# Shaping an antibody against a head-tail adaptor protein

The target is a head-tail adaptor protein: MARLKEKHLPHRVDIVRLLGEGGEGELWSDPDTERPAYVEQKSRLVVDRRSTSSTSGQEITSTMFVVLLPTDDVQPRSRVTVFKGTPRERTAEVIDSAWFDYNARTPNHVELYLA

The starting antibody Fv, numbered sequentially along each chain, is: VH: QVQLQESGPGLVAPSQSLSITCTVSGFSLADHNVNWVRQPPGKGLEWLGMIWHDGGTNYNSALKSRLSISKDNSKSQVFLKMNSLHTDDTARYYCARETYIGLKYWGQGTTVTVSS VL: DIVLTQSPASLSASVGETVTITCRASGNIDDDLAWYQQKQGKSPQLLVYYASYLLDGVPSRFSGSGSGTQYSLKINSLQPDDFGSYYCQHNDYLTTFGGGTKLEIK

Structure prediction before any mutation:
């Protein structure tokens, strides 16, 4: 099974996943650190998939695009730290995520759109 | 908007050195890899080398003894230097920014002629 | 180092025909192969990545295929805008291009 090579994923990100929401509040993963990624600052209209957002279900502007190798679900409201250790370091919420696999012979990857 | 633009000397004599500058806008060189590619007249594309977002470099094995790629992140400039020019180095020289899918963004290229 | 061998080197075809251009790698590249189109006097443009993914805006009459060491770009129902040169590329730490295929109107 082909997959994106690390050469194409030159950045490193940290991810804190929203695992669930219950009556006692939110459940979060431990930090998943130094994940290979491709990160690009760009603006794109995406549907806001965060269940608790005032703009849930509406198109909003995402300002950061992240590509990952296939991983555990990174659902909306999960937090991603990009450009860690640089002046541009920031932590942002995931607005929407997409699993990207059009056929069995094409590399699987995950795309994240951040707030 | 991502843009790249090459600027070079035009005409250079054999045995001299070539210096080309790639000026970028719409992205930070601290975040993205840049590649150099050349194309001799009427011929195909030849990859020369690249500089990584963190400053590392990789070079075409056949040319690496003559090539140097460097950058200045604060000026948004990438530099290609090639020593010991021959007439075979006559080509259009491109810089291109890498994405996870390939060389998506290209400059328009600059022509360098190596002639007496 | 990976070497990419493209064939044919040149090809003449008419509008409406279907053509196939091939690219053979000297070793397994695990579908990490891109296709570029270059029209006369222009910079190369990325068409296909990872052997079969089309870039947004690329017409569906283009299709990439292959695996291992053997890859192809197929263009169905050629249009006037499709004539030019095509290059395969393996993008790795030591990147390489195929020799190119010049597609000309018959």
């Amino acid at each position: 099974m082909a997959r994106l090579k690390e050469k194409h994923l030159p950045h490193r990100v940290d991810i804190v996943r929203l695992l669930g929401e219950g009556g006692e509040g939110e459940l979060w993963s431990d930090p998943d650190t130094e994940r290979p990624a491709y990160v690009e600052q760009k603006s794109r209209l995406v549907v806001d998939r965060r269940s608790t957002s005032s703009t849930s279900g509406q198109e909003i502007t995402s300002t950061m695009f992240v590509v990952l190798l296939p991983t555990d679900d990174v659902q909306p409201r999960s937090r991603v730290t990009v450009f860690k250790g640089t002046p541009r370091e920031r932590t942002a919420e995931v607005i929407d995520s997409a699993w990207f696999d059009y056929n069995a012979r094409t590399p699987n990857h995950v795309e994240l759109y951040l707030a | 908007q991502v843009q790249l633009q090459e600027s070079g000397p035009g005409l250079v004599a054999p045995s001299q050195s070539l210096s080309i500058t790639c000026t970028v806008s719409g992205f930070s060189l601290a975040d993205h890899n840049v590649n150099w590619v050349r194309q001799p007249p009427g011929k195909g594309l030849e990859w020369l080398g690249m500089i990584w977002h963190d400053g590392g470099t990789n070079y075409n094995s056949a040319l690496k003894s003559r090539l140097s790629i460097s950058k200045d992140n604060s000026k948004s400039q990438v530099f290609l230097k090639m020593n010991s020019l021959h007439t075979d180095d006559t080509a259009r020289y491109y810089c291109a920014r890498e994405t996870y899918i390939g060389l998506k963004y290209w400059g328009q290229g600059t022509t360098v002629t190596v002639s007496s | 180092d990976i070497v990419l061998t493209q064939s044919p080197a040149s090809l003449s075809a008419s509008v409406g025909e279907t053509v196939t251009i091939t690219c053979r790698a000297s070793g397994n590249i695990d579908d990490d192969l891109a296709w570029y189109q270059q029209k006369q006097g222009k910079s190369p443009q990325l068409l296909v990545y990872y052997a079969s993914y089309l870039l947004d805006g690329v017409p569906s009459r283009f299709s990439g295929s292959g695996s291992g060491t053997q890859y192809s770009l197929k263009i169905n129902s050629l249009q006037p805008d499709d004539f030019g040169s095509y290059y395969c590329q393996h993008n790795d730490y030591l990147t390489t291009f195929g020799g190119g295929t010049k597609l000309e109107i018959k």

All structures and effects on binding described here come from computation, not experiment.

## The loops facing target His11 and Tyr38

Is a variant with heavy-chain Asp31Trp and His53Tyr plus light-chain Ser52Gly and Tyr93Arg an improvement over the starting design? Yes, it is predicted to bind better, and it becomes the template, the design on which further mutations are made.

Heavy-chain Trp31 gives up a salt bridge to target Arg88, keeps the backbone hydrogen bond to His11 and the contact with Phe83, and spreads over Val39, Glu40, Gln41 and Met64. Heavy-chain Tyr53 trades a hydrogen bond to target Pro10 for added packing against His11 and Phe83. Neither new light-chain residue holds a contact, and the antibody shifts. The broader aromatic coverage plausibly helps, though no mutation is tested alone.

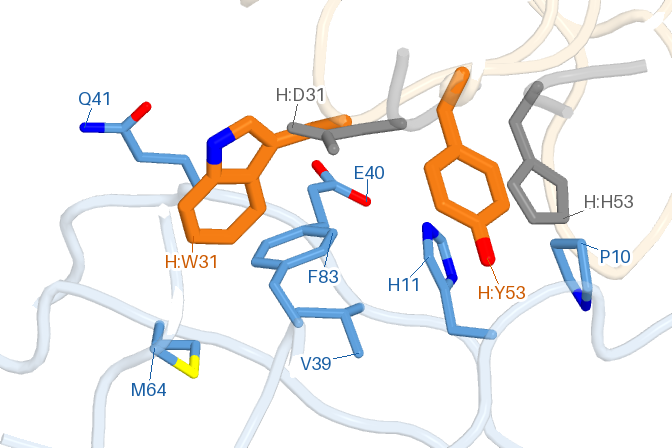
Heavy-chain Asp31Trp and His53Tyr near target His11, Met64 and Phe83, with old side chains gray, new ones orange and target residues blue. Throughout, dashed lines are the polar contacts of just the one model drawn; the description keeps to bonds found in a majority of the models.

How should heavy-chain Tyr100Ser with light-chain Tyr50Arg, Asn91Arg and Asp92Ala rank against the template? Far below it in predicted binding, with no reliable placement on the target.

In the template, heavy-chain Tyr100 rests against target Leu4, Tyr38 and Val67, light-chain Tyr50 covers target Leu4, His8 and Pro107, and light-chain Asp92 pairs with target Lys7. Removing two rings and an acid while adding arginines near target lysines probably spoils both packing and charge balance.

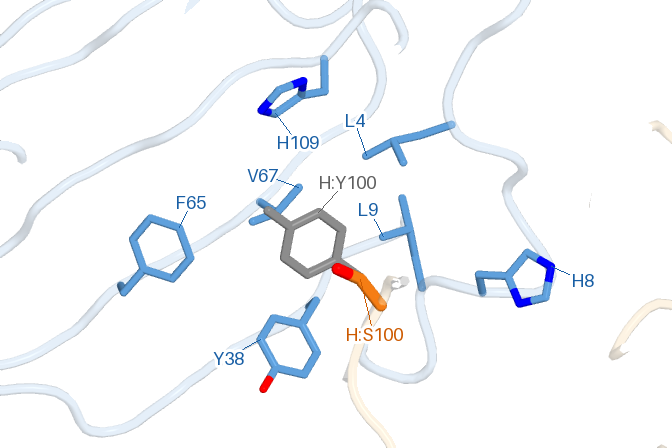
Heavy-chain Tyr100Ser, overlaid on the template's pose, near target Leu4, Tyr38 and Val67.

Is complex formation favoured or disfavoured by heavy-chain Ala30Arg, Arg97Gly and Tyr100Phe? Disfavoured, according to the prediction.

Heavy-chain Phe100 keeps the tyrosine's partners and adds target Phe65 and His109. However, heavy-chain Gly97 cannot replace the arginine's hydrogen bond to target Tyr38 or salt bridge to Glu40, and heavy-chain Arg30 loses the alanine's contact with the positively charged target Arg88. These losses seem the likelier cause.

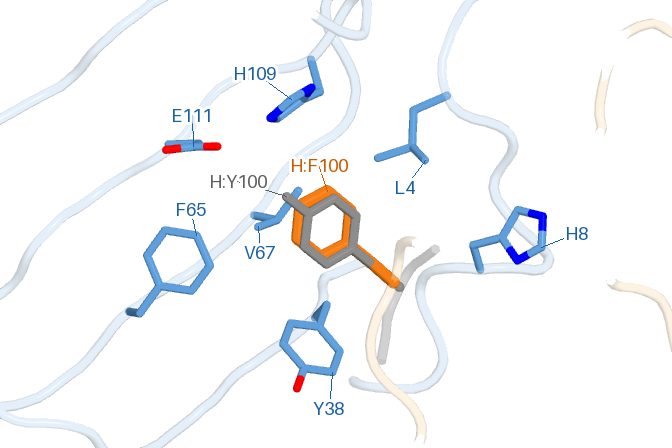
Heavy-chain Tyr100Phe among target Leu4, Tyr38, Phe65, Val67 and His109.

After heavy-chain Ser28Val and Thr99Asn with light-chain Asp32Ile and Tyr53Asn, does the antibody attach better? No, it is expected to attach much less well.

Nonpolar light-chain Ile32 forfeits the aspartate's salt bridge to target Lys7 and hydrogen bond to His8. Light-chain Asn53 hydrogen-bonds to target Arg105 and Thr106, but covers less than the ring that lay along Ala104 to Pro107. The mutated heavy-chain positions change little in contact, so suspicion falls on the light chain.

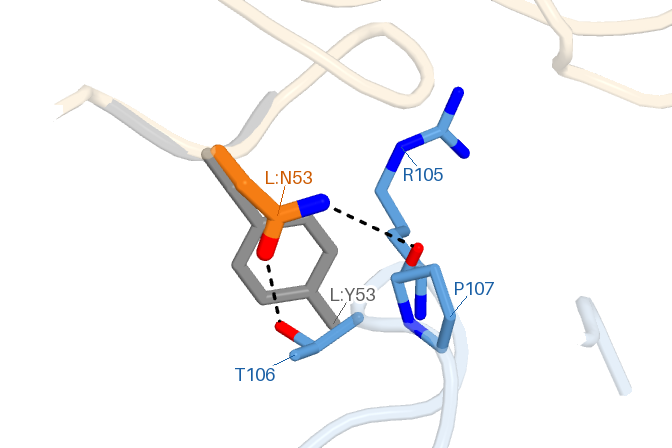
Light-chain Tyr53Asn near target Arg105, Thr106 and Pro107, with the template overlaid on the new pose.

Do heavy-chain Ala30Asn, Tyr53Ser and Arg97Pro with light-chain Asp92Gln make the antibody stickier? No, it is modelled as far less sticky.

All three heavy-chain positions let go of their target partners: position 30 of Arg88, position 53 of Pro10, His11 and Phe83, and position 97 of Tyr38 and Glu40. Neutral light-chain Gln92 loses the salt bridge to target Lys7, and the antibody repositions. Proline may also distort its loop.

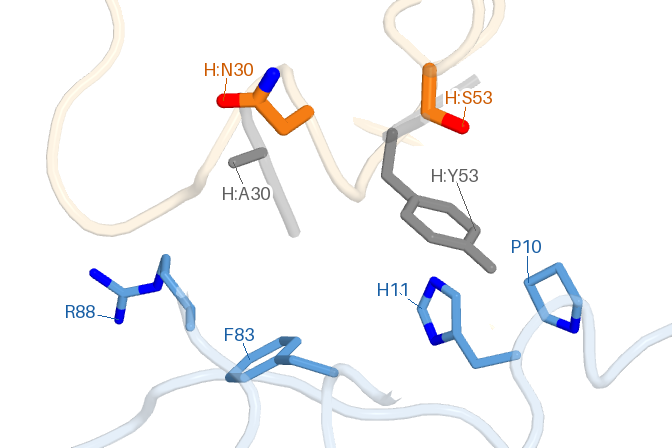
Heavy-chain Tyr53Ser and Ala30Asn near target Pro10, His11, Phe83 and Arg88.

## The target's N-terminal segment and Pro107 loop

Does light-chain Tyr53Phe reduce binding? No, predicted binding holds about level, and the template keeps its tyrosine.

Phenylalanine covers the same target stretch, Ala104 to Pro107, and also reaches Ala2, while light-chain Tyr50 loses a hydrogen bond to the target Lys5 backbone. The ring at light-chain position 53 appears to matter more than its hydroxyl.

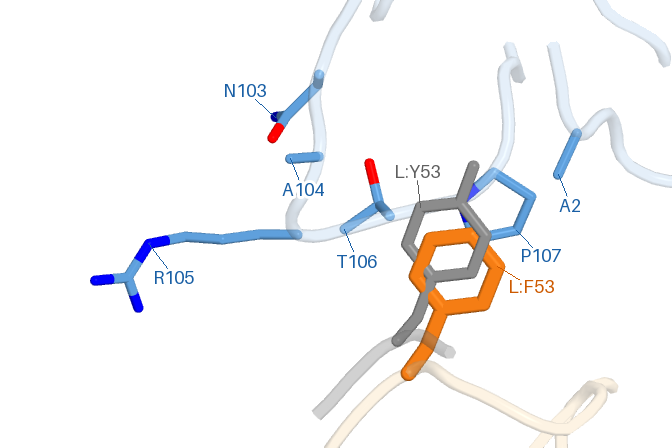
Light-chain Tyr53Phe beside target Ala2 and Asn103 to Pro107.

Is heavy-chain Glu98Phe with light-chain Asp32Glu and Asp92Thr an improvement over the template? No, the prediction is a large step backward, with no dependable bound structure.

Both light-chain aspartates pair with target Lys7 in the template. Threonine removes one charge, and the longer glutamate may misplace the other. Heavy-chain Glu98 only grazes target Tyr38, but a bulky ring there could crowd neighbouring loops. Any of these could be responsible.

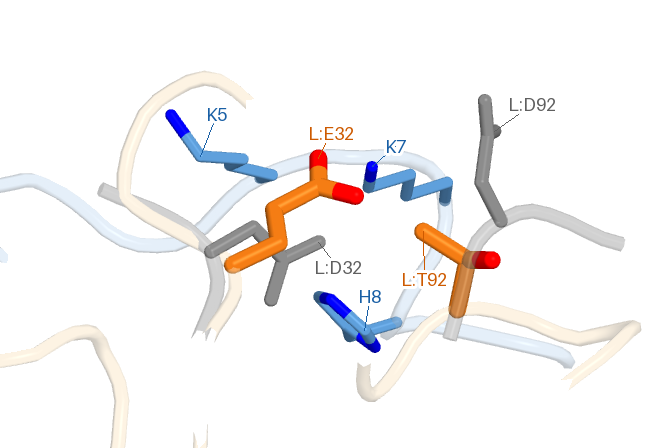
Light-chain Asp32Glu and Asp92Thr, overlaid on the template's pose, near target Lys5, Lys7 and His8.

Where does heavy-chain Tyr100Trp rank against the template? Above it in predicted binding, so this variant becomes the template.

Tryptophan retains target Leu4, Tyr38 and Val67 and extends to Pro107 and His109, suggesting that its larger ring fills this mostly nonpolar site better. Elsewhere, light-chain Asp56 gains a salt bridge to target Arg105, and light-chain Asp31 and Tyr53 engage target Ala2, although light-chain Tyr50 loses its hydrogen bond. Here the gain belongs to a single mutation.

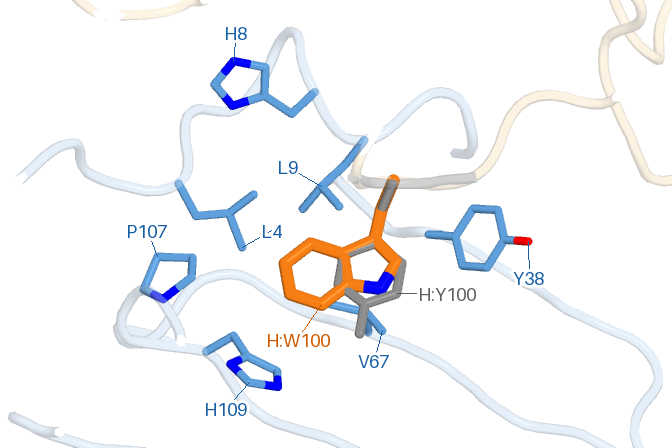
Heavy-chain Tyr100Trp among target Leu4, Tyr38, Val67, Pro107 and His109.

Do heavy-chain Ala30Ser and Arg97His with light-chain Asp32Ser and Tyr49Asp favour or disfavour the complex? They are computed to disfavour it strongly.

Heavy-chain His97, shorter than arginine and usually neutral, loses the salt bridge to target Glu40. Light-chain Ser32 loses those to target Lys5 and Lys7. Light-chain position 49, a framework residue, leaves target Pro107, and heavy-chain position 30 leaves target Arg88. The antibody settles differently, perhaps because both chains lose charged anchors.

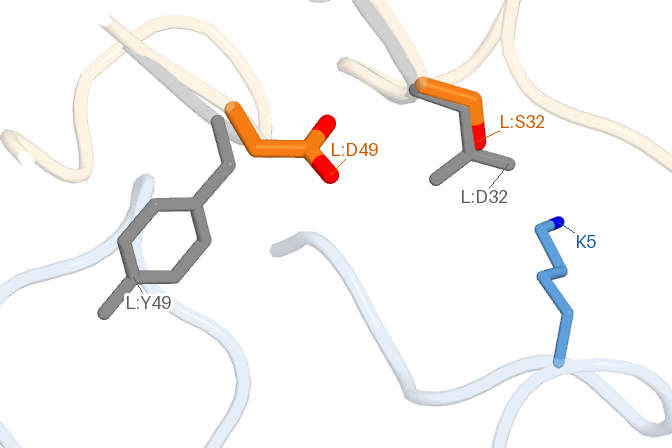
Light-chain Asp32Ser and Tyr49Asp with target Lys5, the template overlaid on the new pose.

Does the antibody attach better after light-chain Tyr50Glu, Tyr53Val and Arg93Gly? No, its predicted attachment is far weaker.

Light-chain Glu50 gains a salt bridge to target Lys5 but abandons Leu4 and His8. Light-chain Val53 keeps only target Thr106 from the tyrosine's broad footprint, and light-chain Gly93 loses a hydrogen bond to the target Lys7 backbone. Light-chain Asp30 also loses its own bridge to target Lys5, so the new charge pair probably does little to repay the missing rings.

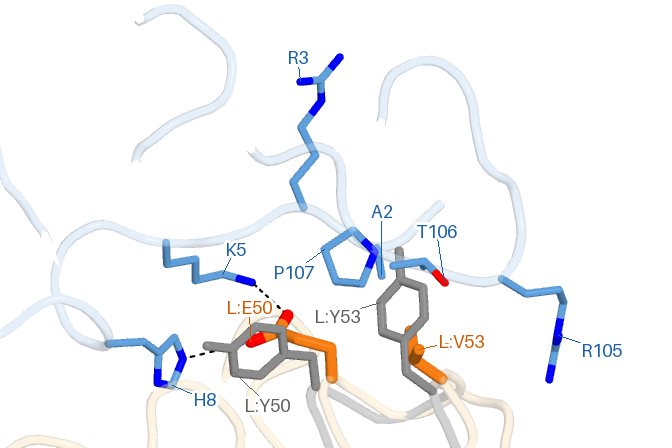
Light-chain Tyr53Val and Tyr50Glu near target Lys5, His8, Thr106 and Pro107.

## Around target Glu40 and Lys5

Do heavy-chain His32Phe and Glu98Asp with light-chain Tyr49Thr make a stickier binder? No, a much less sticky one is predicted.

Heavy-chain Phe32 keeps target Tyr38 but exchanges Glu40 for His11, possibly because a nonpolar ring suits the acid less than histidine does. Heavy-chain Asp98 remains marginal to the interface, light-chain Thr49 loses target Pro107, and the antibody moves. The contacts do not single out a cause.

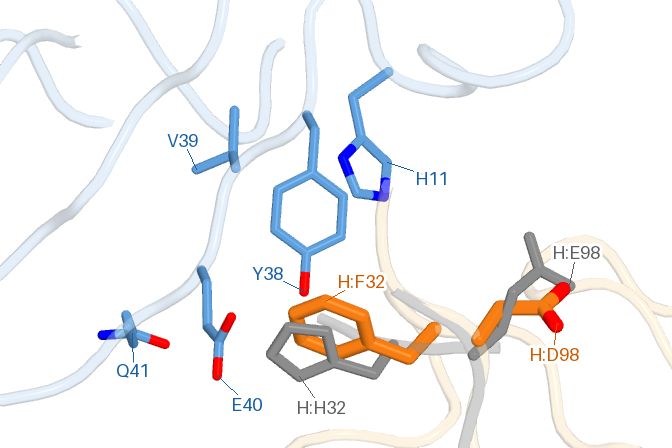
Heavy-chain His32Phe and Glu98Asp near target His11, Tyr38 and Glu40.

Does heavy-chain Arg97Tyr reduce binding? Yes, it greatly reduces predicted binding.

Tyrosine preserves the hydrogen bond to target Tyr38 but has no positive charge to offer Glu40. Heavy-chain Trp31 also slips off target Val39 and Glu40, and heavy-chain Trp100 off target Pro107. This lone mutation suggests that the salt bridge matters and helps seat the surrounding rings, which fits the poor showing of variants carrying glycine, proline or histidine here.

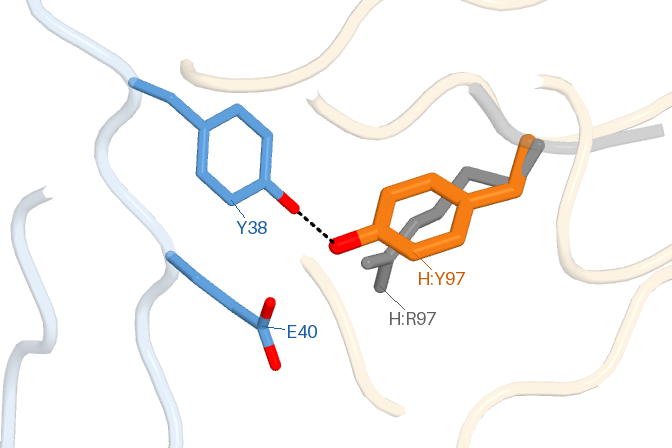
Heavy-chain Arg97Tyr beside target Tyr38 and Glu40.

Is light-chain Asp30Glu an improvement over the template? No, it is predicted to be on par, and the aspartate stays.

The residue's backbone still hydrogen-bonds to target Lys5, while its salt bridge to that lysine disappears. This bridge seems dispensable, perhaps because light-chain Asp32 also pairs with the same lysine.

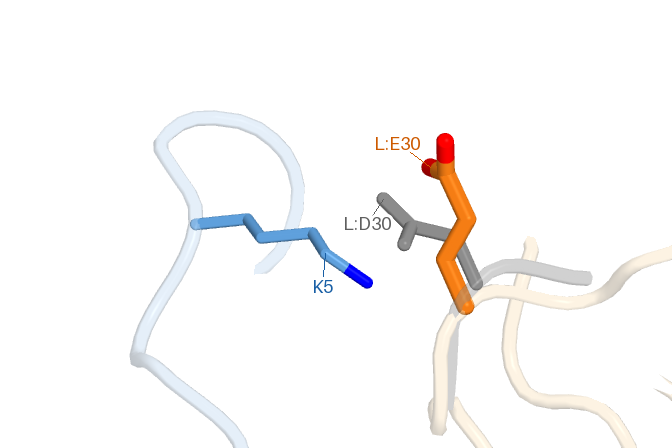
Light-chain Asp30Glu beside target Lys5.

## The aromatic contacts of both chains

How should heavy-chain Tyr53His and Trp100Tyr with light-chain Tyr53Phe be ranked? Far below the template in computed binding.

Both heavy-chain mutations restore starting residues. Heavy-chain His53 touches target Pro10 without covering His11 or Phe83, and heavy-chain Tyr100 gains target Phe65 and a hydrogen bond to Glu111 but loses Leu4 and Pro107. As the antibody shifts, light-chain Phe53 moves to target Phe100, Asp101, Tyr102 and Asn108. Since that mutation alone is neutral on an earlier template, the reversions are the likelier cause.

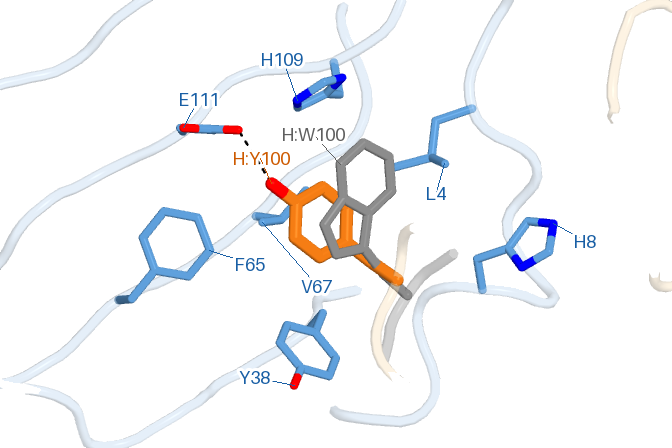
Heavy-chain Trp100Tyr near target Leu4, Tyr38, Phe65 and Glu111.

Is complex formation favoured by heavy-chain Asn33Pro with light-chain Asp30His and Tyr53Asp? It is strongly disfavoured in the prediction, and no convincing complex emerges.

Light-chain Asp53 puts a small, water-loving acid where a ring covers target Met1 and Ala104 to Pro107, and light-chain His30 removes a negative charge beside target Lys5. Heavy-chain Asn33 only brushes target Pro10, but proline might bend the loop carrying heavy-chain Trp31. These reasons are inferred from the template alone.

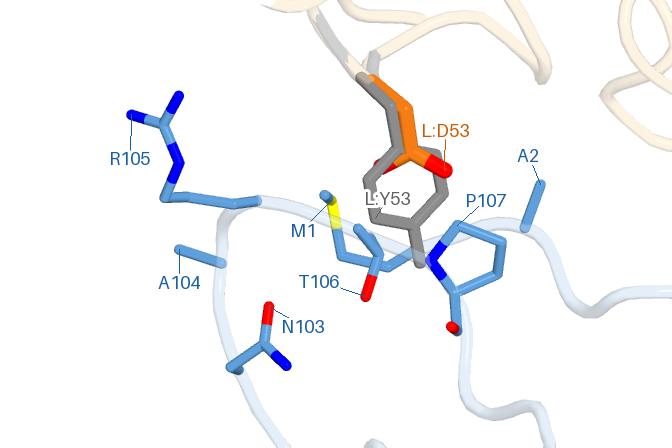
Light-chain Tyr53Asp, overlaid on the template's pose, near target Met1, Ala2 and Asn103 to Pro107.

With heavy-chain Trp31Asn, Thr99Met and Trp100Phe, does the antibody attach better than before? No, it is expected to attach far less well, and its position on the target is uncertain.

Asparagine is unlikely to match the reach of heavy-chain Trp31 across target Val39 to Gln41, Met64 and Phe83. Phenylalanine offers less surface to the site around target Leu4 and Val67, while methionine could crowd target Tyr38 where threonine rests. Their separate costs are unknown.

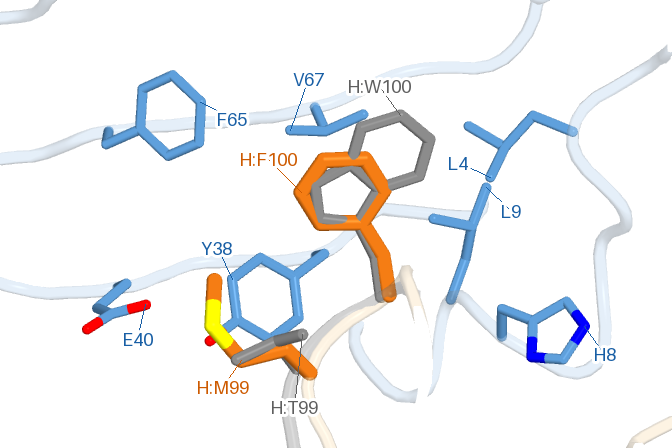
Heavy-chain Trp100Phe and Thr99Met, overlaid on the template's pose, near target Leu4, Tyr38 and Val67.

Do light-chain Gly52Val, Tyr53Phe and Asn91Trp make the antibody stickier? Yes, it is predicted to be stickier, and all three mutations are kept.

Light-chain Trp91 lies against target His8, which the asparagine scarcely reaches. Light-chain Phe53 loses the hydrogen bond to the target Ala2 backbone but rests against Ala2 and Arg105 to Pro107, and light-chain Asp31 now bonds to that backbone. Light-chain Val52 stays peripheral. The new ring contact is an appealing explanation, though it is not tested separately.

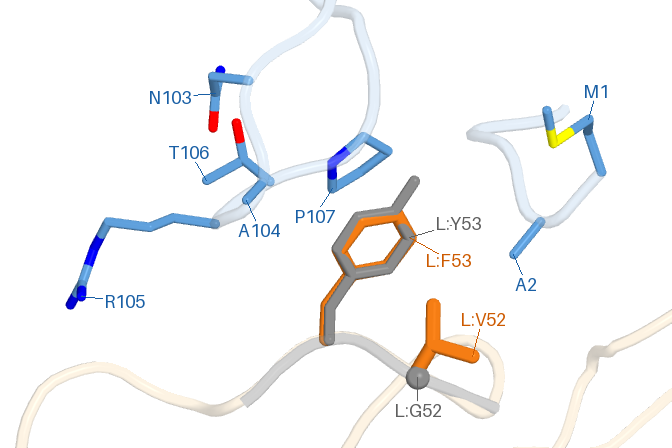
Light-chain Tyr53Phe and Gly52Val near target Met1, Ala2 and Asn103 to Pro107.

## What this target wants from a binder

This last variant is the best overall, predicted to bind far better than the start through a confidently modelled interface: VH: QVQLQESGPGLVAPSQSLSITCTVSGFSLAWHNVNWVRQPPGKGLEWLGMIWYDGGTNYNSALKSRLSISKDNSKSQVFLKMNSLHTDDTARYYCARETWIGLKYWGQGTTVTVSS VL: DIVLTQSPASLSASVGETVTITCRASGNIDDDLAWYQQKQGKSPQLLVYYAVFLLDGVPSRFSGSGSGTQYSLKINSLQPDDFGSYYCQHWDRLTTFGGGTKLEIK

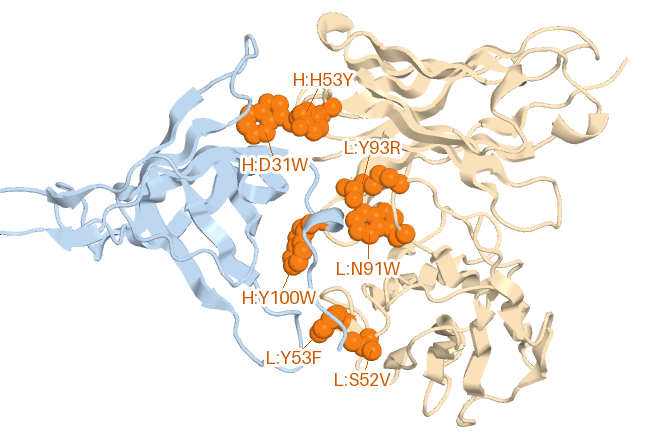
The final complex, with the target pale blue, the antibody pale orange and side chains that differ from the start as orange spheres.

On the heavy chain, the predictions favour large rings around a charged anchor. The clearest evidence, from single mutations, supports Trp100 against target Leu4, Tyr38, Val67, Pro107 and His109, and Arg97 paired with target Glu40. Heavy-chain Trp31 and Tyr53, around target His11 and Phe83, are supported as part of a group.

On the light chain, they favour aromatics at positions 49, 50 and 53 along the target's N-terminal segment and Pro107 loop, with tyrosine or phenylalanine serving at 53. They also favour light-chain Asp32 facing target Lys5, Lys7 and His8, and light-chain Trp91 against target His8. Most of these preferences rest on combined mutations. Light-chain position 30 accepts either acid.

The predictions argue against replacing the contacting rings with small or charged side chains, stripping acids from around target Lys7, or trading the salt bridge to target Glu40 for a residue that only hydrogen-bonds.